Biochemist: Which surface does this nanobody cover on its target, a putative pre-16S rRNA nuclease from Bacteroidota?

The target sequence is MARILALDYGGKRTGIATTDPLQIIATPLITVETKDLMDYLSKYISSEEVSDIVVGQPTRHDGSLSPIEEKIVEFIQDFTKTHPSVKIHRINEMYSSKDAMQALIKSGVKRMGRRDKKLLDSTAATLLLQEFLYD

The starting nanobody is EVQLVESGGGVVQPGGSLRLSCAASGFTVSDYYISWVRQAPGKGPEWVSSIFDLIGLILYADSVKGRFTISRDNSKNTLYLQMNSLRPEDTALYYCAKEEYTPYGPRYYSSQGTLVTVSS

Structure prediction before any mutation:
Amino acid sequence: MARILALDYGGKRTGIATTDPLQIIATPLITVETKDLMDYLSKYISSEEVSDIVVGQPTRHDGSLSPIEEKIVEFIQDFTKTHPSVKIHRINEMYSSKDAMQALIKSGVKRMGRRDKKLLDSTAATLLLQEFLYD
Amino acid sequence: EVQLVESGGGVVQPGGSLRLSCAASGFTVSDYYISWVRQAPGKGPEWVSSIFDLIGLILYADSVKGRFTISRDNSKNTLYLQMNSLRPEDTALYYCAKEEYTPYGPRYYSSQGTLVTVSS
């Protein structure tokens, strides 16, 4: 079986989550600078089998698409040229579960260390992946 | 030598309770994203609950929300799943699992499983 990744694409940093090869458990993987995202994914896919990537579709407070969506679409177009066998999915971030939203809020105020801050940035990607697997 | 050893399964009537334990060795449970997974007879694995204490993340499958509680005891390096208001559809082999990313690649560890049977 192949892993599924999720991306919480940000203008400066992108959070990444992954499943196990059986696609049962979603876990935080890493947060990278967005400028390095394509290189990171290419290296990861060269060593790990990936079949799908879930990319969040961020919205403004009023529910309209965020301005960063144009950058996300450009990234997806470029990624697909390099990795045409990987299937892309979109999840509107407005529909995240209430429990997942509360966990993200709590993680922003709980234990803060260098290691924890890196994993915190990938928590949003983990929640997207959780929604994809089980909603 | 990462090991996960679960216990606490058994037979219980509908509406009953059980508490599962997952004792860990070779790593500290509070440092990792750890999950309970179950597999009903003739079905594939189903995710039940996860905990990642470093960021305060606790998640449950919709089918168990309000009935199951995941927790841990750091002094015993042990993860727990308290299962209340059990239903026949909760009958399954339950195990704990973790995945980590190492310099040698990703590693997946699971316990062998403990059978929970909910029946009259």
């Amino acid at each position: 079986m192949a892993r599924i990744l999720a991306l919480d694409y940000g203008g400066k940093r992108t959070g990444i989550a992954t499943t196990d090869p059986l696609q049962i458990i979603a876990t935080p993987l890493i947060t990278v600078e967005t400028k390095d995202l394509m290189d990171y994914l290419s290296k990861y896919i060269s060593s790990e089998e990936v079949s799908d990537i879930v990319v969040g579709q961020p919205t403004r407070h009023d529910g309209s698409l965020s301005p960063i969506e144009e950058k996300i679409v450009e990234f997806i177009q470029d990624f697909t040229k390099t990795h045409p066998s990987v299937k892309i999915h979109r999840i509107n971030e407005m529909y995240s579960s209430k429990d997942a939203m509360q966990a993200l809020i709590k993680s922003g105020v709980k234990r803060m260390g260098r290691r924890d801050k890196k994993l915190l940035d990938s928590t949003a990607a983990t929640l997207l992946l959780q929604e994809f697997l089980y909603d | 030598e990462v090991q996960l050893v679960e216990s606490g399964g058994g037979v219980v009537q509908p509406g009953g309770s059980l508490r599962l334990s997952c004792a860990a060795s070779g790593f500290t449970v509070s440092d990792y994203y750890i999950s309970w997974v179950r597999q009903a007879p003739g079905k594939g694995p189903e995710w039940v609950s996860s905990i990642f204490d470093l960021i305060g993340l606790i998640l449950y499958a919709d089918s168990v929300k309000g009935r199951f509680t995941i927790s841990r005891d750091n002094s015993k390096n042990t993860l727990y799943l308290q299962m209340n208001s059990l239903r026949p559809e909760d009958t399954a082999l339950y195990y704990c699992a973790k995945e980590e990313y190492t310099p040698y690649g990703p590693r997946y560890y699971s316990s062998q499983g403990t059978l929970v049977t909910v029946s009259s």

Structural biologist: It covers a stretch of loop and strand from target D20 to L29, plus a helical face including L119, T123 and L127. Numbering is sequential along each chain, without an antibody scheme. All structures and outcomes here come from computation, not experiment.

Biochemist: Do the binder replacements G105→S and P106→S push affinity up or down?

Structural biologist: Up, by prediction, making this the current lead. Binder P106 only grazes target R3, whereas serine hydrogen-bonds to it, and S105 brushes target E48. Binder Y101 and Y104 also gain contacts, so the pair may help the whole loop settle.

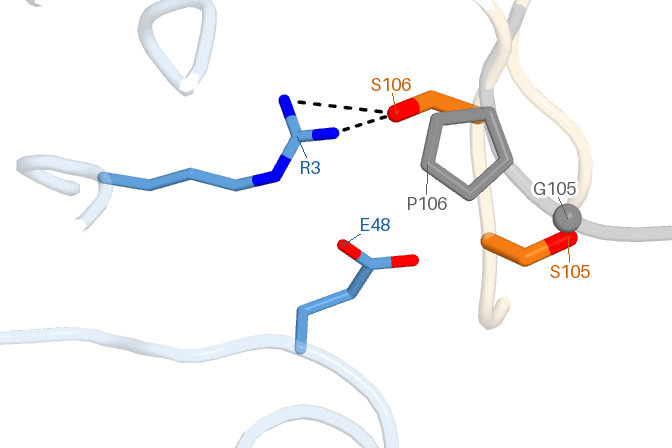
G105→S and P106→S near target R3 and E48, with old side chains gray, new ones orange and target residues blue. Throughout, dashed lines are the polar contacts of just the one model drawn; some don't hold up in repeat predictions, and the text doesn't count them.

Biochemist: Might S106→K with Y108→F bind more poorly?

Structural biologist: Yes, poorer binding is expected. Phenylalanine keeps tyrosine's packing against target D20 and I25, but lysine loses the hydrogen bond to target R3, whose positive charge may repel it. Binder Y101 and Y104 lose contacts too.

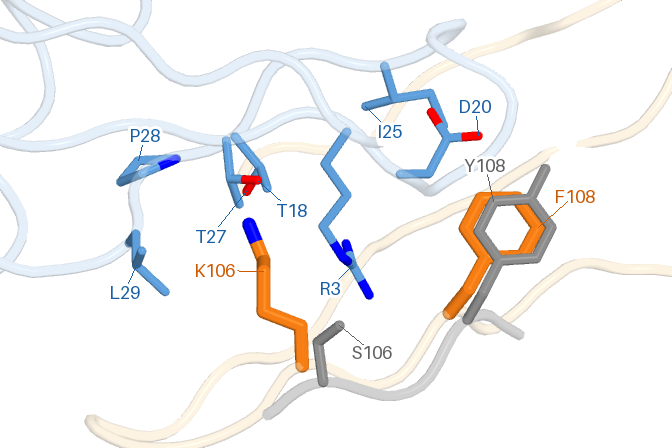
S106→K and Y108→F near target R3, D20 and I25.

Biochemist: How do L57→I and S106→H alter the interaction?

Structural biologist: They leave it about the same in the model, so the current lead stays. Isoleucine rests on target L127 as leucine does. Histidine trades the bond to target R3 for packing against Y44, which may compensate.

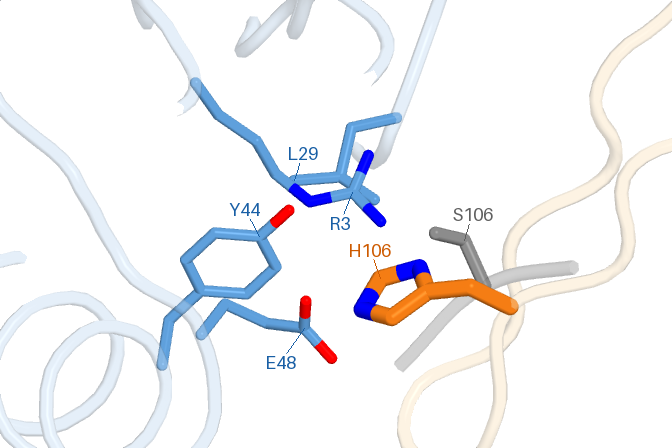
S106→H near target R3, Y44 and E48.

Biochemist: I'm considering ordering L54→V, L59→N and Y108→R together. Better or worse than the current lead?

Structural biologist: Far worse, by prediction. In the current lead, L54 meets target M112, L59 meets target L127 and Q130, and Y108 covers target D20 and I25. The variant cannot be placed reliably, so lost packing is only a possible explanation.

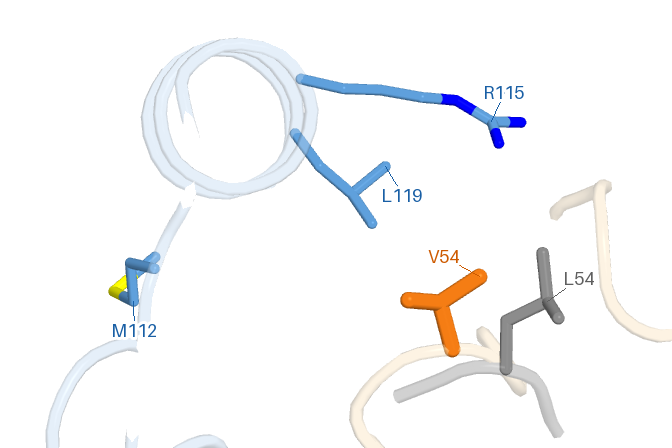
L54→V with target M112, R115 and L119.

Biochemist: Which way do L59→H and S106→H move affinity?

Structural biologist: Sharply down, the prediction says, again without a dependable arrangement to inspect. Since H106 is tolerated alongside L57→I, suspicion falls on replacing binder L59, whose nonpolar side chain suits target L127.

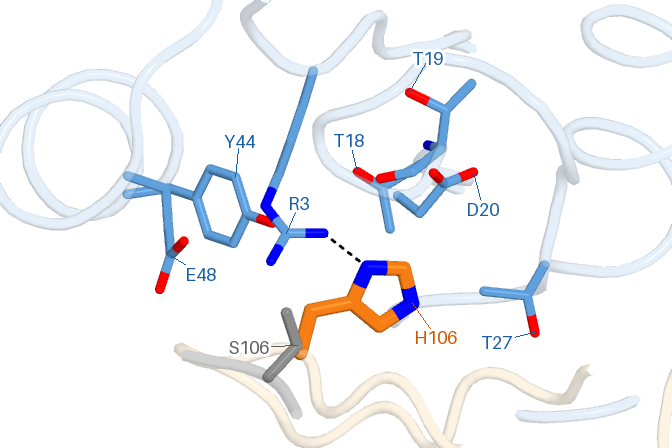
S106→H with target R3, D20, Y44 and E48.

Biochemist: Would you expect weaker binding from L54→Y with I55→Y?

Structural biologist: Yes, weaker binding is predicted. Binder position 54 moves from target M112 to L119. Position 55 keeps target T123, exchanges G108 for L119 and L120, and bonds to the L120 backbone. But binder F52 loses target L119, so the larger rings may crowd it out.

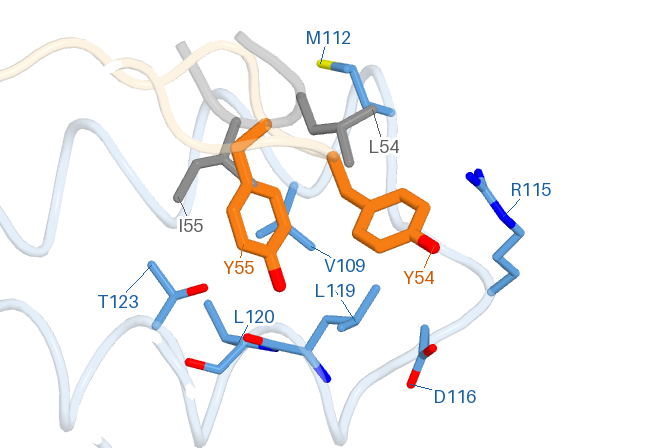
L54→Y and I55→Y near target M112, L119, L120 and T123.

Biochemist: Tell me what Y32→N and I58→K do to the interaction.

Structural biologist: They greatly enhance it in the model, and this becomes the current lead. Neither position holds a steady target contact before or after. Elsewhere, binder Y101 gains target I30 and binder S105 bonds to target E48, while other contacts disappear. The contacts don't explain so large a gain.

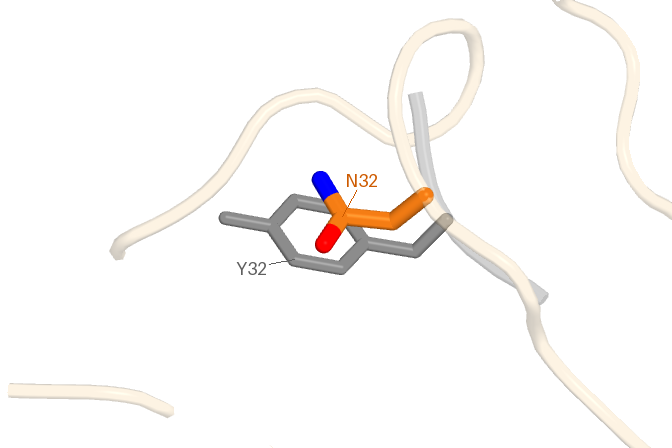
Y32→N, with no target residue close enough to draw.

Biochemist: Suppose I order I55→V, Y101→W and Y104→W. Does binding improve or drop?

Structural biologist: It is predicted to drop. The shorter valine keeps target L119 but loses M112 and T123. Binder W101 retains tyrosine's partners, while W104 gives up target Y40 and gains a backbone bond to S47. Reduced packing may be the cost.

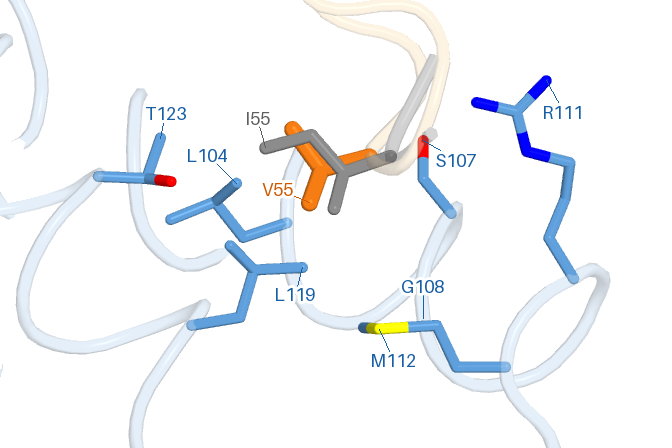
I55→V near target M112, L119 and T123.

Biochemist: What's your opinion of Y101→H, P103→D and Y104→F: affinity up or down?

Structural biologist: Up, as computed, and all three join the current lead. Histidine keeps target L29 and loses I30, but hydrogen-bonds to T27 and the P28 backbone; a compact polar ring plausibly suits that strand. Binder D103 preserves a backbone bond to target Y40, and F104 still lies against target Y40 and K43.

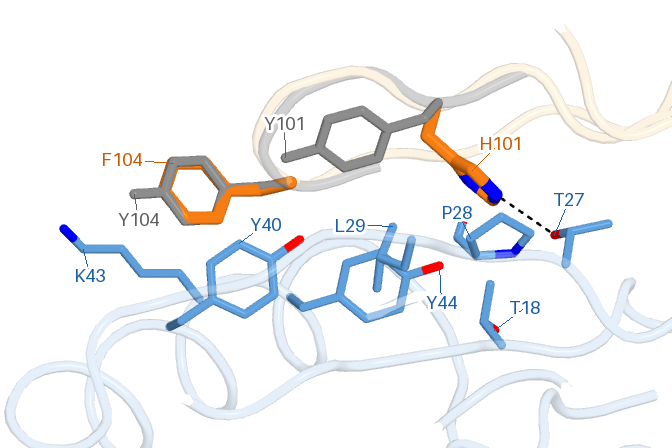
Y101→H and Y104→F near target T27, P28, Y40 and K43.

Biochemist: Might K98→M, E99→D and S106→D weaken binding?

Structural biologist: Yes, that is expected. Binder position 98 only skims target I25 either way. The shorter D99 keeps the salt bridge to target R3 but loses T27. Binder D106 loses the backbone bond to target R3 and puts negative charge beside target E48, which is probably unfavorable.

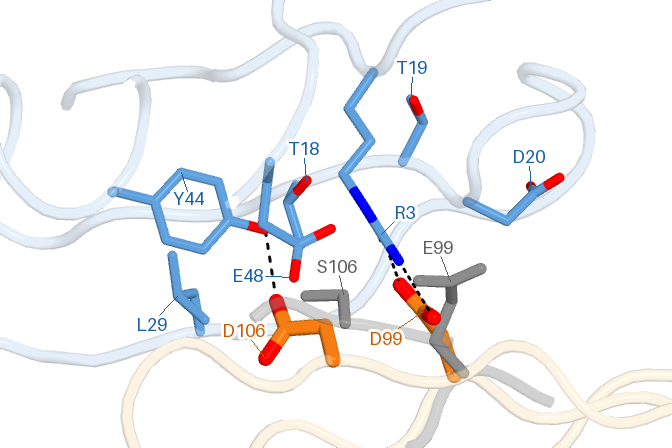
E99→D and S106→D near target R3, D20, Y44 and E48.

Biochemist: How does the interaction respond to L57→S with F104→T?

Structural biologist: It is diminished in the model. Serine loses leucine's contact with target L104, and binder I55 leaves target T123. Threonine keeps target Y40 and K43 and adds a backbone bond to S47, so I suspect the lost helix packing, though this trial cannot separate the two.

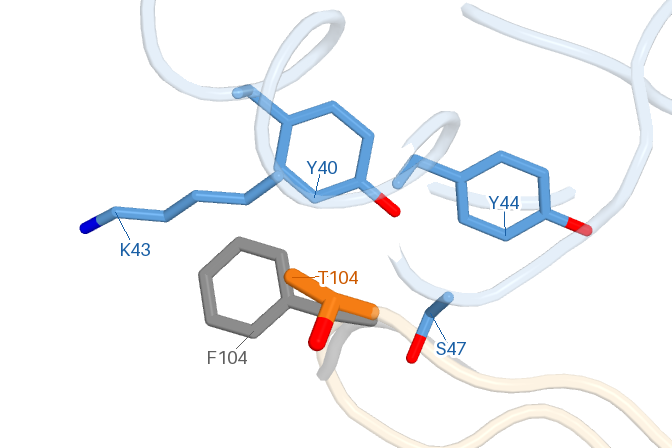
F104→T near target Y40, K43 and S47.

Biochemist: Would S35→L, L57→G and S105→R be a better or worse order than the current lead?

Structural biologist: Much worse, by prediction. Binder L35 packs more fully on target I25, but arginine swaps the hydrogen bond to target E48 for contact with S47. Glycine loses target L104, and binder I55 again leaves target T123, suggesting that position 57 needs nonpolar bulk.

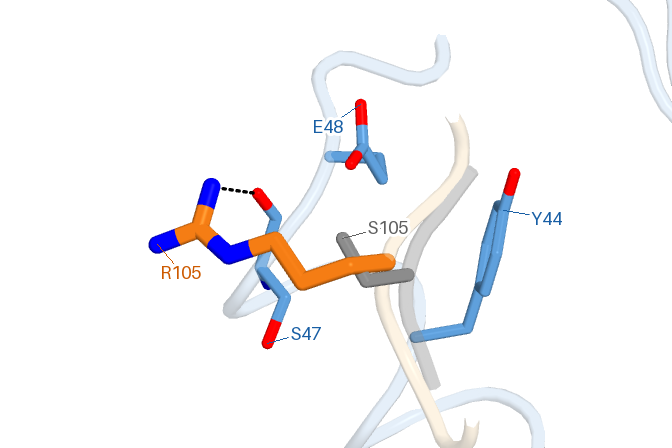
S105→R near target Y44, S47 and E48.

Biochemist: Do Y33→L, K98→W and Y108→N raise or lower affinity?

Structural biologist: Neither, it seems from the prediction, so they aren't kept. Leucine holds target T27 and P28 but loses T126, tryptophan grazes target I25 as lysine does, and asparagine loosens contact with target D20 and I25. New packing by binder W47, L57 and E99 may offset the losses.

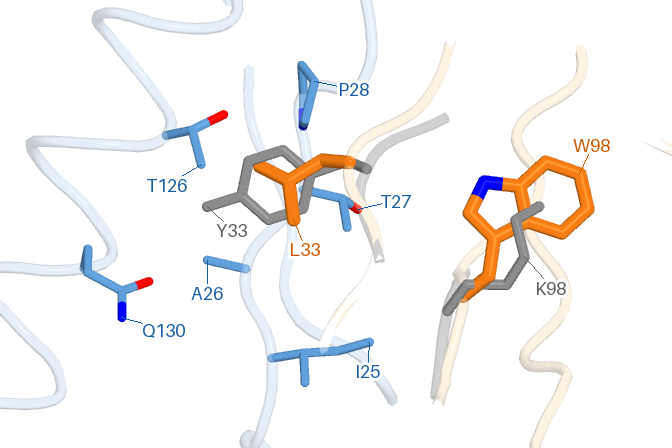
Y33→L and K98→W near target I25, T27, P28 and T126.

Biochemist: Should I expect poorer binding with S35→Y, L54→I and S105→G?

Structural biologist: Yes, it is modelled as poorer. Binder Y35 and I54 firm up faint contacts with target I25 and L119, respectively, while glycine loses the bond to target E48. The nanobody shifts, perhaps to accommodate tyrosine, and its V37 and E99 lose packing.

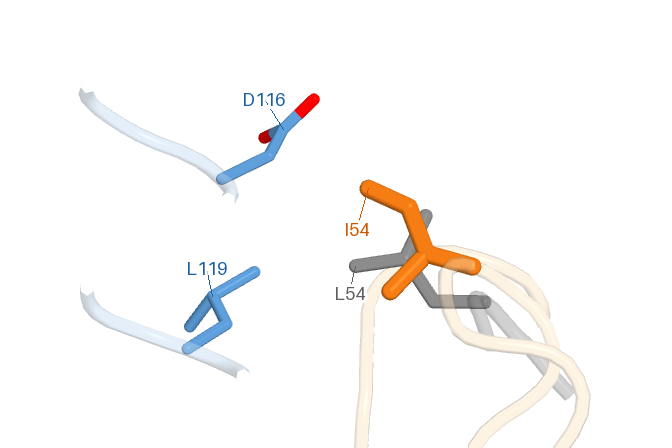
L54→I near target D116 and L119.

Biochemist: Describe how F104→Y with S105→G affects the interaction.

Structural biologist: It is predicted to be about unchanged, and the current lead stands. Either ring lies against target Y40 and K43. Glycine gives up the hydrogen bond to target E48, so that bond appears dispensable here.

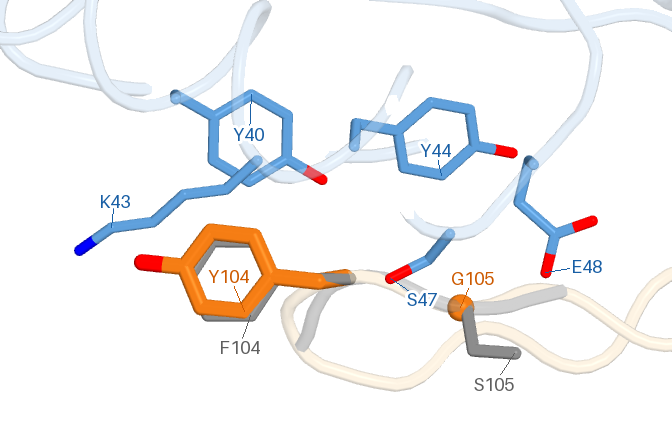
F104→Y and S105→G near target Y40, K43 and E48.

Biochemist: If I order I34→M, S105→G and S106→T, is binding better or worse?

Structural biologist: Worse, as computed. Binder position 34 has no stable target contact either way. Threonine touches target R3 but lacks serine's hydrogen bonds to R3, Y44 and E48, and the loop lets go of target Y40. Glycine again loses its bond, but the previous trial tolerates that, so threonine is my main suspect.

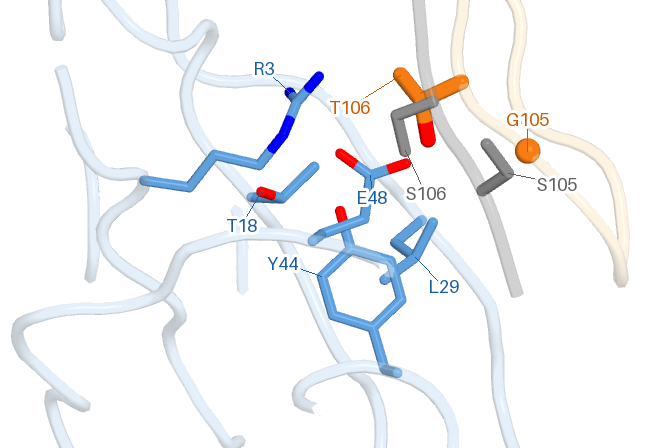
S105→G and S106→T near target R3, Y44 and E48.

Biochemist: Do L59→I and F104→W send affinity up or down?

Structural biologist: Neither way, by prediction, so the current lead is retained. Isoleucine keeps target L127 and adds Q130, consistent with a nonpolar requirement there. Tryptophan keeps target K43, trades Y40 for Y44 and adds a backbone bond to S47.

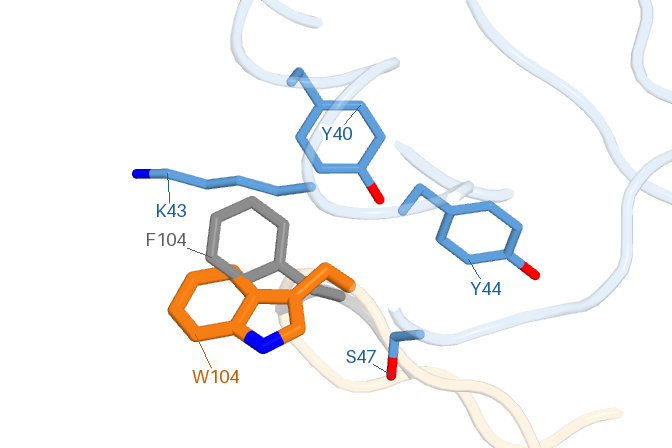
F104→W near target Y40, K43, Y44 and S47.

Biochemist: Which design ranks best overall?

Structural biologist: The one carrying Y32→N, I58→K, Y101→H, P103→D, Y104→F, G105→S and P106→S, which is predicted to bind far better than the start.

Its sequence is EVQLVESGGGVVQPGGSLRLSCAASGFTVSDNYISWVRQAPGKGPEWVSSIFDLIGLKLYADSVKGRFTISRDNSKNTLYLQMNSLRPEDTALYYCAKEEHTDFSSRYYSSQGTLVTVSS

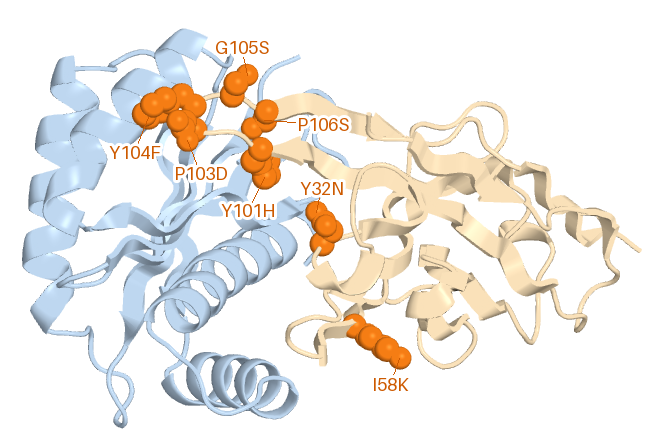
The whole complex, with the target pale blue, the binder pale orange and side chains that differ from the start as orange spheres.

Biochemist: So what does this target want from a binder?

Structural biologist: The predictions favor aliphatic side chains at binder 55, 57 and 59, against target I105, T123, L104 and L127. Binder V37 and P45 cover target I24, with further packing from binder Y33, W47 and Y108. On the polar side, they favor E99 pairing with target R3, H101 bonding to target T27 and P28, and S106 bonding to target R3, Y44 and E48. Binder 104 accepts several aromatic rings beside target K43, and binder N32 with K58 is favored without steady contact.

They disfavor variants with polar residues at binder 59, tiny ones at 57, valine or tyrosine at 55, and charge or threonine at 106. Because the replacements come in groups, each single-position preference remains an inference.